Substitutions in an antibody Fv against a Streptomyces nucleotide pyrophosphohydrolase

Our target is a nucleotide pyrophosphohydrolase from an unclassified Streptomyces, possibly just one domain of it: MKEVSLQALSFRAIEIRNLYNERNQREIGKPWATEDLMLGFVVDVGDLARTVMAQEGLREMKNADATLRHELADCLWSLLVIADEYRIPLHEIFPEQMDRLEKKILET

We start from this antibody Fv: VH: EVQLVESGGGLVQPGGSLRLSCAASGFTDYKTYFHWVRQAPGKGLEWVAYIQDSVDFTSYADSVKGRFTISADTSKNTAYLQMNSLRAEDTAVYYCARLYAPHGSGGFGPLLYWGQGTLVTVSS VL: DIQMTQSPSSLSASVGDRVTITCRASQSILHLLAWYQQKPGKAPKLLIYSASDLLSGVPSRFSGSRSGTDFTLTISSLQPEDFATYYCQQYFIFTPWTFGQGTKVEIK

Here is the predicted structure of the unmutated complex.
């Protein structure tokens, strides 16, 4: 399997965001604001939760396996785009945070 | 062109049943979602029901819970409202509506697209 | 459920008048409020979303504002085509959506 960096995924997510912004400018007159991206992410997390419940047999859902793949990708897209709105370089921050957590967990 | 067309309205007696349809066309979103909104004669708008078919999620106003069922057929791009145990206060024009979803998330946004409405009259 | 209290229920105005319509939410809905215009025998038409954002093609004489849970629709100079009924609607995530009672704007 070809390795794709987090930075490359972020670049792709931003390209899609720009295409949506062009459509939104035509259809409703403005790009979607940062706070609306965050609320959209909360909705996507809710959809992911419903799908996880279906995978675990706690509710019924058509095509739960395909939907799970879709909702995971949507949630990742939202995180990457929100990080870009605040110019946060996730490819740097995530490893730093993991190192911090490891140190804290291993303290005696 | 985006279009919503309701059908299935008519006259029905109290306690009866009726099924409304909403045919959608011109939408390019991969998720399927619909709202029903009603308006009694001379009255305001009342939200009735919502479906997000991609995750099999439905929601209802308290006034219709247990009596109305929303469903969708993604292959026909059509939503339905099954109305049972109808009452005089259910008399209204029923609108089908869809929100604008800026990146395909169908659970969030204002109602940009509306159908023409279909009249349901519940009278003895 | 979130209650939307809209006032006034009706008003009479002349062409050229400034018209103000208010809605109050029973709890925080952030900026997630829309305003609709409806003419007799027609479906509602979206004017404003996100409390203050004009839909593309809506005349600039329409404006919306928010202060906490209080929302206002203003028509700065009423035109003949603006005589209609106006509704606010909250679309807060994860709650049933609700409309205000409506405000009928009539010719004086």
């Amino acid at each position: 399997m070809k390795e794709v960096s987090l930075q490359a995924l972020s670049f792709r997510a931003i390209e899609i965001r720009n295409l949506y912004n062009e459509r939104n400018q035509r259809e409703i007159g403005k790009p979607w604001a940062t706070e609306d991206l965050m609320l959209g992410f909360v909705v996507d997390v809710g959809d992911l939760a419903r799908t996880v419940m279906a995978q675990e047999g706690l509710r019924e859902m058509k095509n739960a396996d395909a939907t799970l793949r879709h909702e995971l990708a949507d949630c990742l897209w939202s995180l990457l785009v929100i990080a870009d709105e605040y110019r946060i370089p996730l490819h740097e921050i995530f490893p730093e945070q993991m190192d911090r957590l490891e140190k804290k967990i291993l303290e005696t | 062109e985006v279009q919503l067309v309701e059908s299935g309205g008519g006259l029905v007696q109290p306690g009866g049943s009726l099924r409304l349809s909403c045919a959608a066309s011109g939408f390019t979103d991969y998720k399927t979602y619909f709202h029903w909104v009603r308006q009694a004669p001379g009255k305001g708008l009342e939200w009735v029901a919502y479906i997000q078919d991609s995750v099999d999620f439905t929601s209802y106003a308290d006034s219709v819970k247990g009596r109305f069922t929303i469903s969708a057929d993604t292959s026909k791009n059509t939503a339905y409202l099954q109305m049972n145990s109808l009452r005089a206060e259910d008399t209204a024009v029923y609108y089908c509506a869809r929100l604008y979803a800026p990146h395909g998330s169908g659970g969030f946004g204002p109602l940009l697209y509306w159908g023409q409405g279909t009249l349901v009259t519940v009278s003895s | 459920d979130i209650q939307m209290t809209q006032s006034p229920s009706s008003l009479s105005a002349s062409v050229g008048d400034r018209v103000t319509i208010t809605c109050r939410a029973s709890q925080s809905i952030l900026h997630l409020l829309a305003w609709y215009q409806q003419k007799p025998g027609k479906a509602p038409k979206l004017l404003i979303y996100s409390a203050s954002d004009l839909l593309s093609g809506v005349p600039s004489r329409f404006s919306g504002s928010r202060s906490g849970t209080d929302f206002t629709l203003t028509i700065s100079s009423l035109q003949p085509e603006d005589f209609a009924t106006y509704y606010c609607q909250q679309y807060f995530i994860f709650t049933p959506w609700t409309f205000g009672q409506g405000t009928k704007v009539e010719i004086k």

All the structures are predictions, and every binding outcome is computed from them rather than measured.

1. H:Tyr113→Thr, in CDR-H3, is predicted to weaken binding relative to the template, our best design so far. (H: and L: mark the antibody's heavy and light chains, each numbered sequentially; unprefixed residues are the target's.) The tyrosine only grazes Glu27, and threonine makes no lasting contact. Farther away, CDR-H2 rearranges and salt bridges disappear between H:Lys31 and Asp47 and between H:Asp53 and Lys62, so the cost may be indirect.

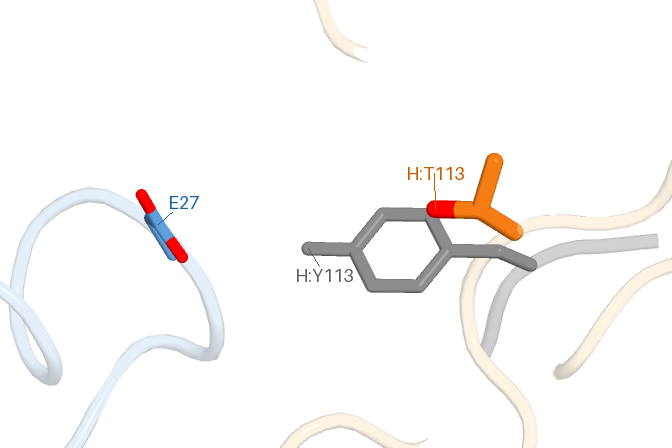
H:Tyr113→Thr near Glu27, with the old side chain in gray, the new one in orange and the target in blue. Each close-up shows one of several predicted models, with close polar atoms joined by dashes; the text goes by what most predictions agree on, which may be fewer bonds.

2. L:Tyr49→Glu is predicted to destabilize the complex severely. This framework tyrosine hydrogen-bonds to the backbone of Ile28 and rests against Ile28 and Lys30, where a target helix gives way to a loop. The mutant cannot be placed reliably. Presumably a charge, even near a lysine, is a poor replacement for the ring's broad surface.

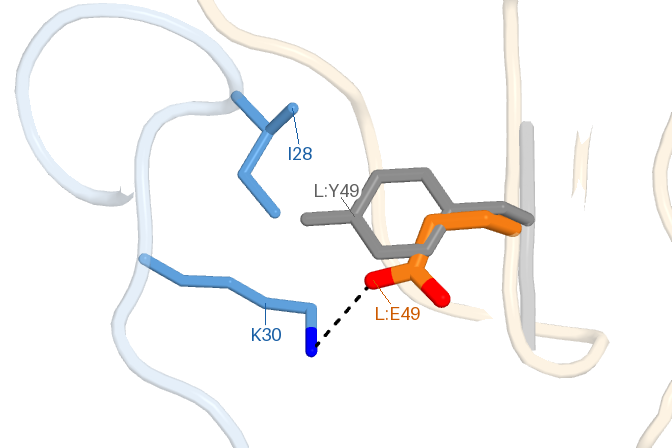
L:Tyr49→Glu with target residues Ile28 and Lys30.

3. H:Asp53→Glu, in CDR-H2, leaves predicted binding essentially unchanged. Both acids form a salt bridge with Lys62, whose long, flexible side chain can probably accommodate the extra methylene. The template stays.

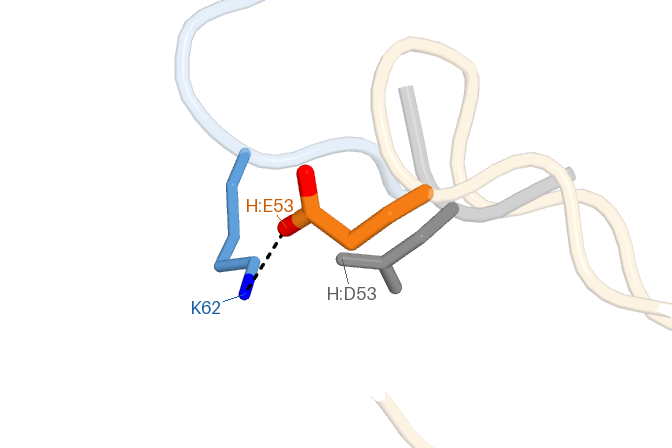
H:Asp53→Glu beside the target's Lys62.

4. H:Asp56→Glu, in the same loop, is also predicted to be about neutral. The hydrogen bonds to Arg59 and the Lys62 backbone survive. Both this residue and H:Asp53 lose their salt bridges with Lys62, but the glutamate packs against Met61, and H:Gln52 gains a hydrogen bond to Asp47. These changes seem to cancel, and we keep the aspartate.

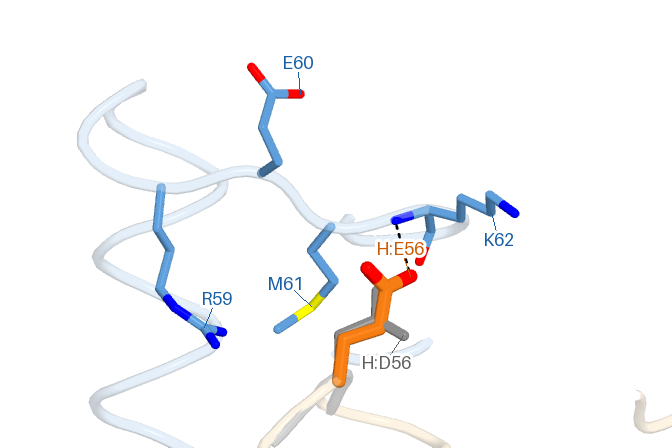
H:Asp56→Glu alongside the target loop from Arg59 to Lys62.

5. The mutant combining H:Tyr100→Phe and L:His31→Asp is expected to be a weaker binder. In the template, the CDR-H3 tyrosine hydrogen-bonds to Arg23 and Asn24, while the CDR-L1 histidine lies against Glu35 and hydrogen-bonds to Asp36. No dependable pose emerges for the mutant. Losing the hydroxyl could hurt, as could putting an acid beside acids, and we cannot separate the effects.

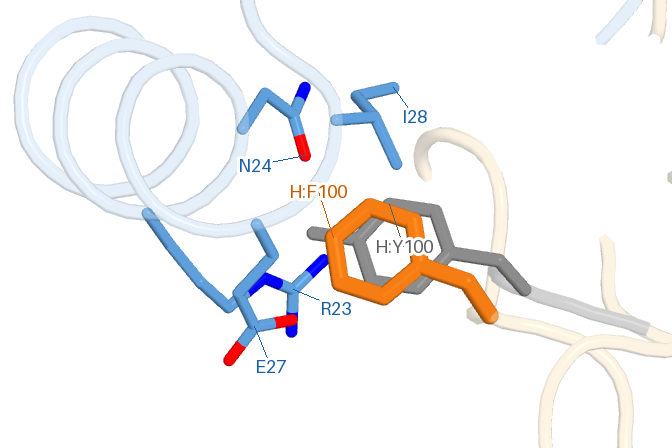
H:Tyr100→Phe with Arg23, Asn24, Glu27 and Ile28.

6. Together, H:Pro102→Asn and H:Leu112→Asn are predicted to weaken binding sharply. Both sit in CDR-H3, where the proline packs against Trp32 and hydrogen-bonds through its backbone to Arg23, and the leucine just brushes Ile28. The mutant's placement is uncertain. Polar amides may suit these hydrophobic neighbors poorly, or the loop may lose its shape.

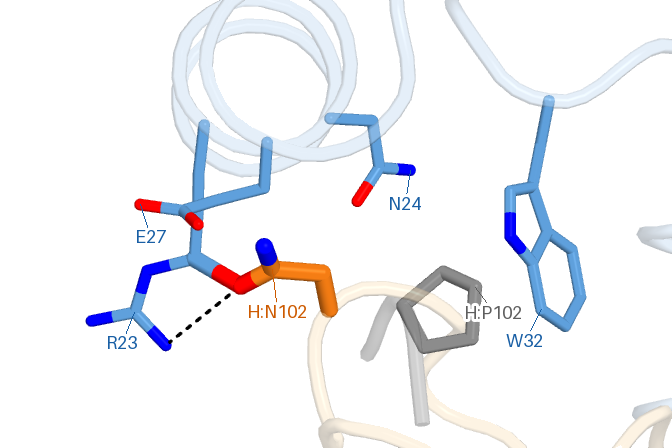
H:Pro102→Asn with Arg23, Asn24, Glu27 and Trp32.

7. With L:Phe94→Asp, in CDR-L3, we expect a much weaker binder. The phenylalanine covers Val42 on a target helix, and without it the model finds no convincing arrangement. A likely reason is that valine offers a carboxylate nothing in return for the water it must shed.

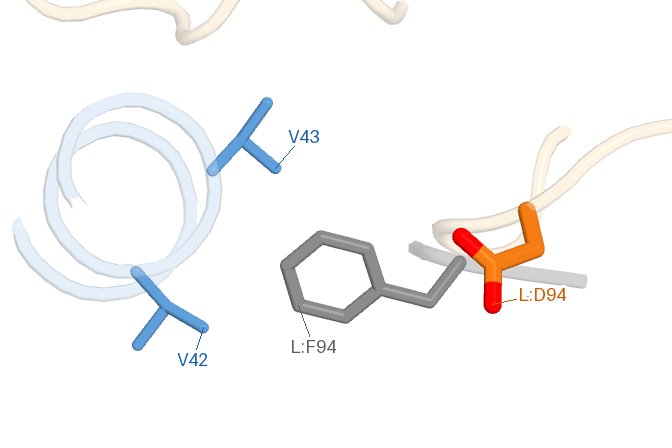
L:Phe94→Asp near Val42 and Val43.

8. H:Pro102→Met is predicted to stabilize the complex. The proline's contacts with Arg23 and Trp32 give way to methionine packing against Asp36. Next door, H:Ala101 moves its backbone hydrogen bond from Arg23 to Trp32, and H:His103 leaves Tyr20 and Trp32 to lie against Leu37, Gly40 and Trp77. CDR-H2 also gains contacts with Met61 and Thr67. Exchanging a rigid ring for a flexible, nonpolar chain apparently lets CDR-H3 settle differently. This mutant becomes the template.

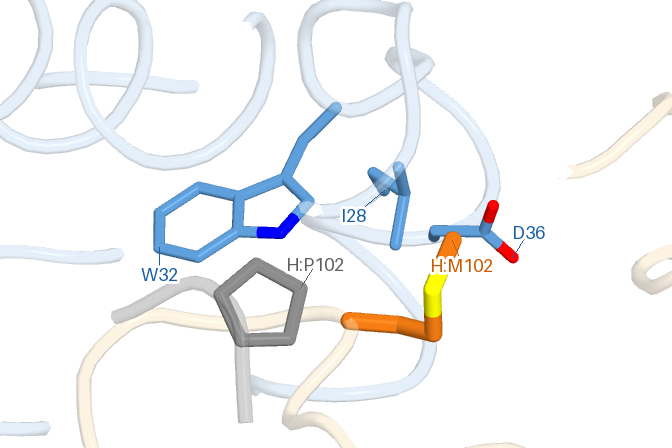
H:Pro102→Met with Ile28, Trp32 and Asp36, the old binder superimposed on the new pose.

9. Pairing H:Met102→Asn with L:Ile93→Trp is predicted to destabilize the complex greatly. The template's methionine packs against Asp36, and its CDR-L3 isoleucine fits against Leu39, Val42 and Val43; the mutant has no trustworthy pose. Asparagine may lack the nonpolar reach, or tryptophan may be too bulky. Since we never see asparagine at H:102 alone, its share remains unknown.

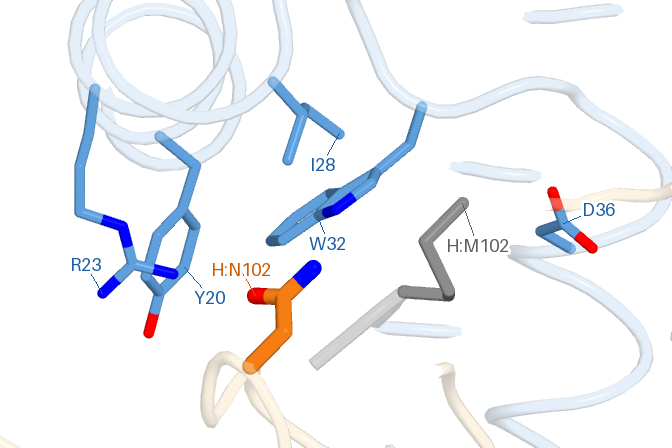
H:Met102→Asn, overlaid on the earlier design's pose, with Tyr20, Arg23, Ile28, Trp32 and Asp36.

10. Introducing both H:Tyr100→Arg and H:Leu112→Arg is predicted to weaken binding. H:Arg100 gains a salt bridge with Glu27, but it gives up the tyrosine's hydrogen bonds and its packing on Ile28, and brings positive charge close to Arg23. Position H:112 stays peripheral, while H:Ala101 and H:His103 lose contacts. Repulsion and lost fit plausibly outweigh the new ion pair, although either substitution could contribute.

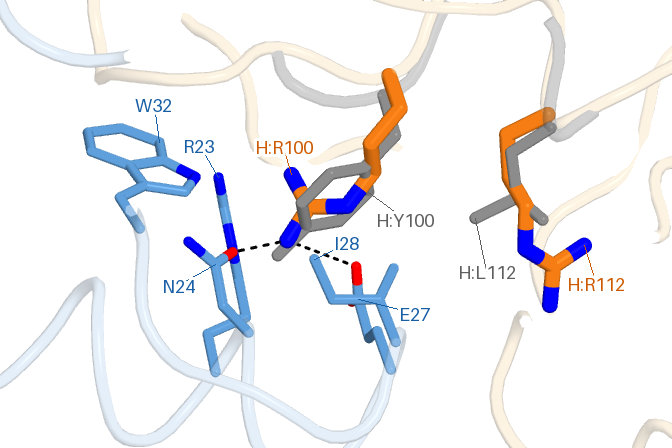
H:Tyr100→Arg and H:Leu112→Arg with Arg23, Asn24, Glu27, Ile28 and Trp32.

11. H:His103→Tyr gives what we expect to be a weaker binder. Histidine sits against Leu37, Gly40 and Trp77 and hydrogen-bonds to Asp44 and Ser78. Tyrosine instead lies among Tyr20, Trp32 and Trp77, while H:Ala101 returns to Arg23, and H:Met102 and H:Phe108 lose Asp36. Perhaps the larger ring pushes the loop back toward its starting arrangement.

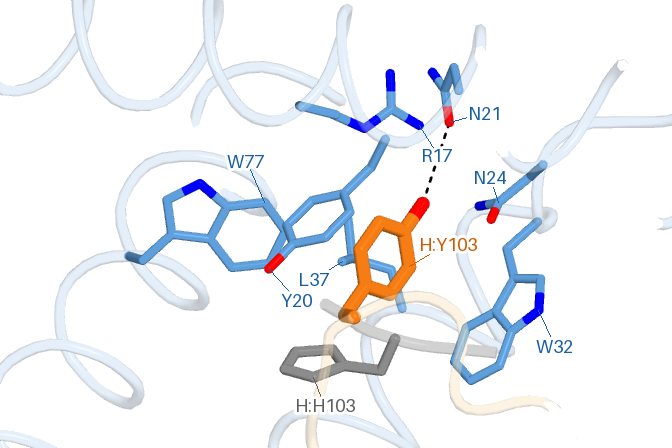
H:His103→Tyr with target residues including Tyr20, Trp32, Leu37 and Trp77.

12. H:Val55→Ser, in CDR-H2, is predicted to weaken binding dramatically. Valine packs among Asp47, Met61 and Glu71 and makes a backbone hydrogen bond to Arg59; serine retains only Met61. Its neighbors also lose their links to Arg59, Lys62 and Thr67. Despite the charged surroundings, a branched hydrophobic group seems to be what seats this loop.

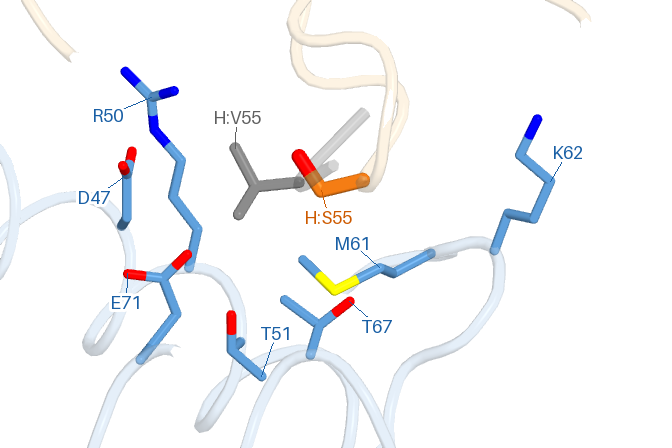
H:Val55→Ser with surrounding target residues including Asp47, Met61 and Glu71.

13. L:Ser56→Thr, in CDR-L2, is predicted to strengthen binding. Serine only skims Ile28 and Gly29, whereas threonine hydrogen-bonds to the Gly29 backbone. Both carry a hydroxyl, so the added methyl probably helps orient it. Although H:Tyr113 loses a hydrogen bond to Glu27, the mutant is our new template.

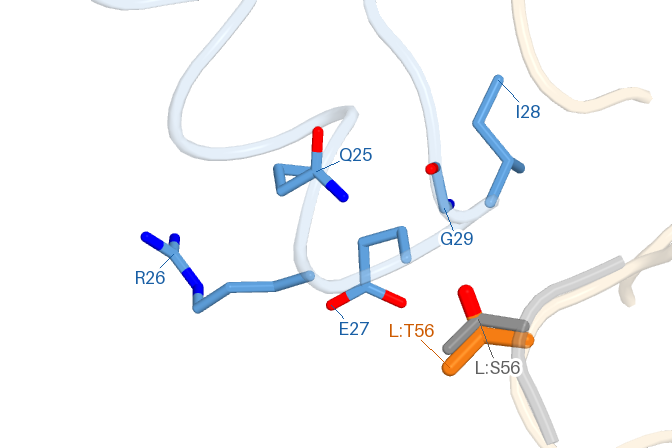
L:Ser56→Thr beside the target stretch from Gln25 to Gly29.

14. H:Lys31→Glu, in CDR-H1, is expected to make a far weaker binder. The lysine forms salt bridges with Asp44, Asp47, Glu71 and Asp74. Glutamate holds no stable contact, and H:Tyr30 and H:Val55 lose interactions too. That is consistent with an acidic cluster repelling the reversed charge.

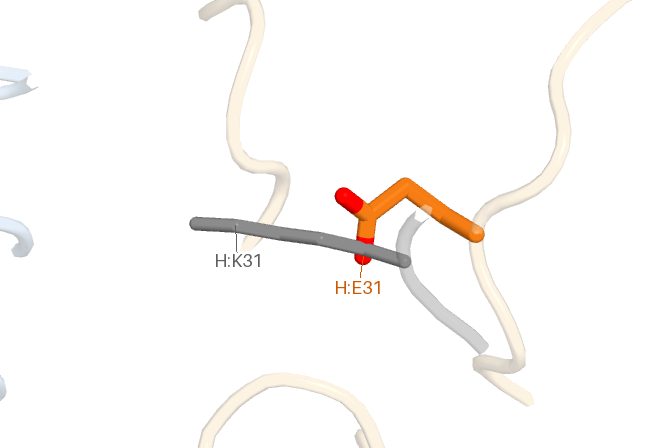
H:Lys31→Glu, with the old binder superimposed on the new pose and no target residue near enough to draw.

15. The combination of H:Phe57→His and H:His103→Gly is predicted to stabilize the complex. In CDR-H2, histidine preserves the ring's packing against Arg50 and adds a hydrogen bond to it. In CDR-H3, glycine surrenders the packing on Leu37, Gly40 and Trp77 and the hydrogen bond to Ser78, yet H:Met102 gains contact with Trp32. The benefit could come from the new hydrogen bond, a less crowded loop, or both. We carry both substitutions into the template.

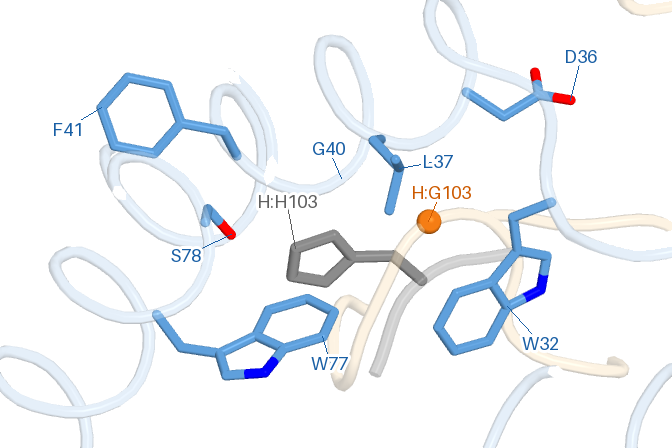
H:His103→Gly with Trp32, Asp36, Leu37, Gly40, Phe41, Trp77 and Ser78.

16. H:Tyr100→Met is predicted to destabilize the complex. Methionine still touches Ile28, but loses the packing on Glu27 and the hydrogen bonds to Arg23 and Asn24. H:Met102 and L:Tyr49 also slip off Ile28. This single substitution suggests that tyrosine both supplies polar contacts and supports its neighbors' packing, which fits the earlier phenylalanine and arginine mutants.

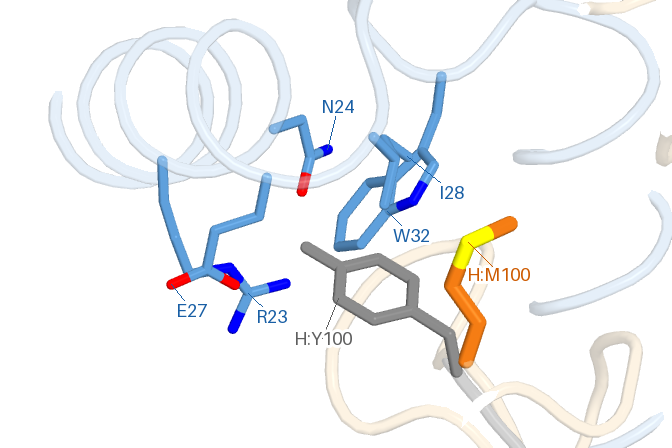
H:Tyr100→Met with Arg23, Asn24, Glu27, Ile28 and Trp32.

The best design overall is therefore mutant 15, carrying H:Phe57→His, H:Pro102→Met, H:His103→Gly and L:Ser56→Thr. Its interface is modelled with confidence, and it is expected to be a much stronger binder than the starting Fv.

Here is its sequence: VH: EVQLVESGGGLVQPGGSLRLSCAASGFTDYKTYFHWVRQAPGKGLEWVAYIQDSVDHTSYADSVKGRFTISADTSKNTAYLQMNSLRAEDTAVYYCARLYAMGGSGGFGPLLYWGQGTLVTVSS VL: DIQMTQSPSSLSASVGDRVTITCRASQSILHLLAWYQQKPGKAPKLLIYSASDLLTGVPSRFSGSRSGTDFTLTISSLQPEDFATYYCQQYFIFTPWTFGQGTKVEIK

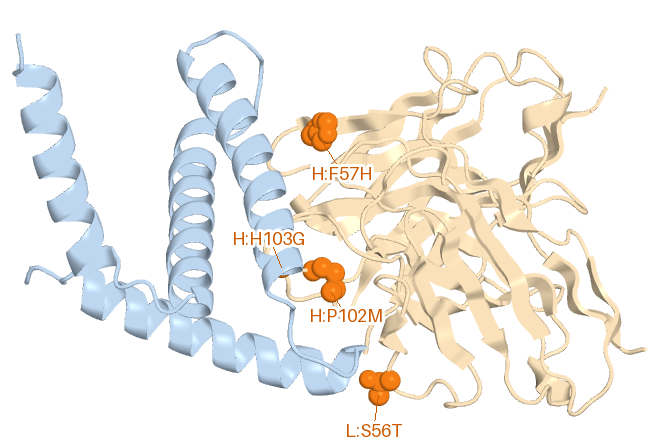
The whole final complex, with the target in pale blue, the binder in pale orange and the side chains that differ from the start as orange spheres.

So what does this target want? The predictions favor a positive side chain at H:31, facing Asp44, Asp47, Glu71 and Asp74, and a compact hydrophobe at H:55, against Asp47 and Met61. Around Ile28, they favor tyrosines at H:100 and L:49, each offering a ring and a hydroxyl, with threonine at L:56 reaching the Gly29 backbone. They also favor methionine at H:102, spanning Ile28, Trp32 and Asp36. Glycine at H:103 and histidine at H:57 are supported only as a pair.

The final model covers the helical patch around Leu39, Val42 and Val43 with nonpolar side chains, including H:Phe108, L:Leu32 and L:Ile93. Either acid is tolerated at H:53 and H:56. The predictions argue against acids at H:31, L:49 and L:94, serine at H:55, tyrosine at H:103, and replacing H:Tyr100. Even a residue at the margin, such as H:Tyr113, appears worth keeping, because changing it can disturb contacts elsewhere.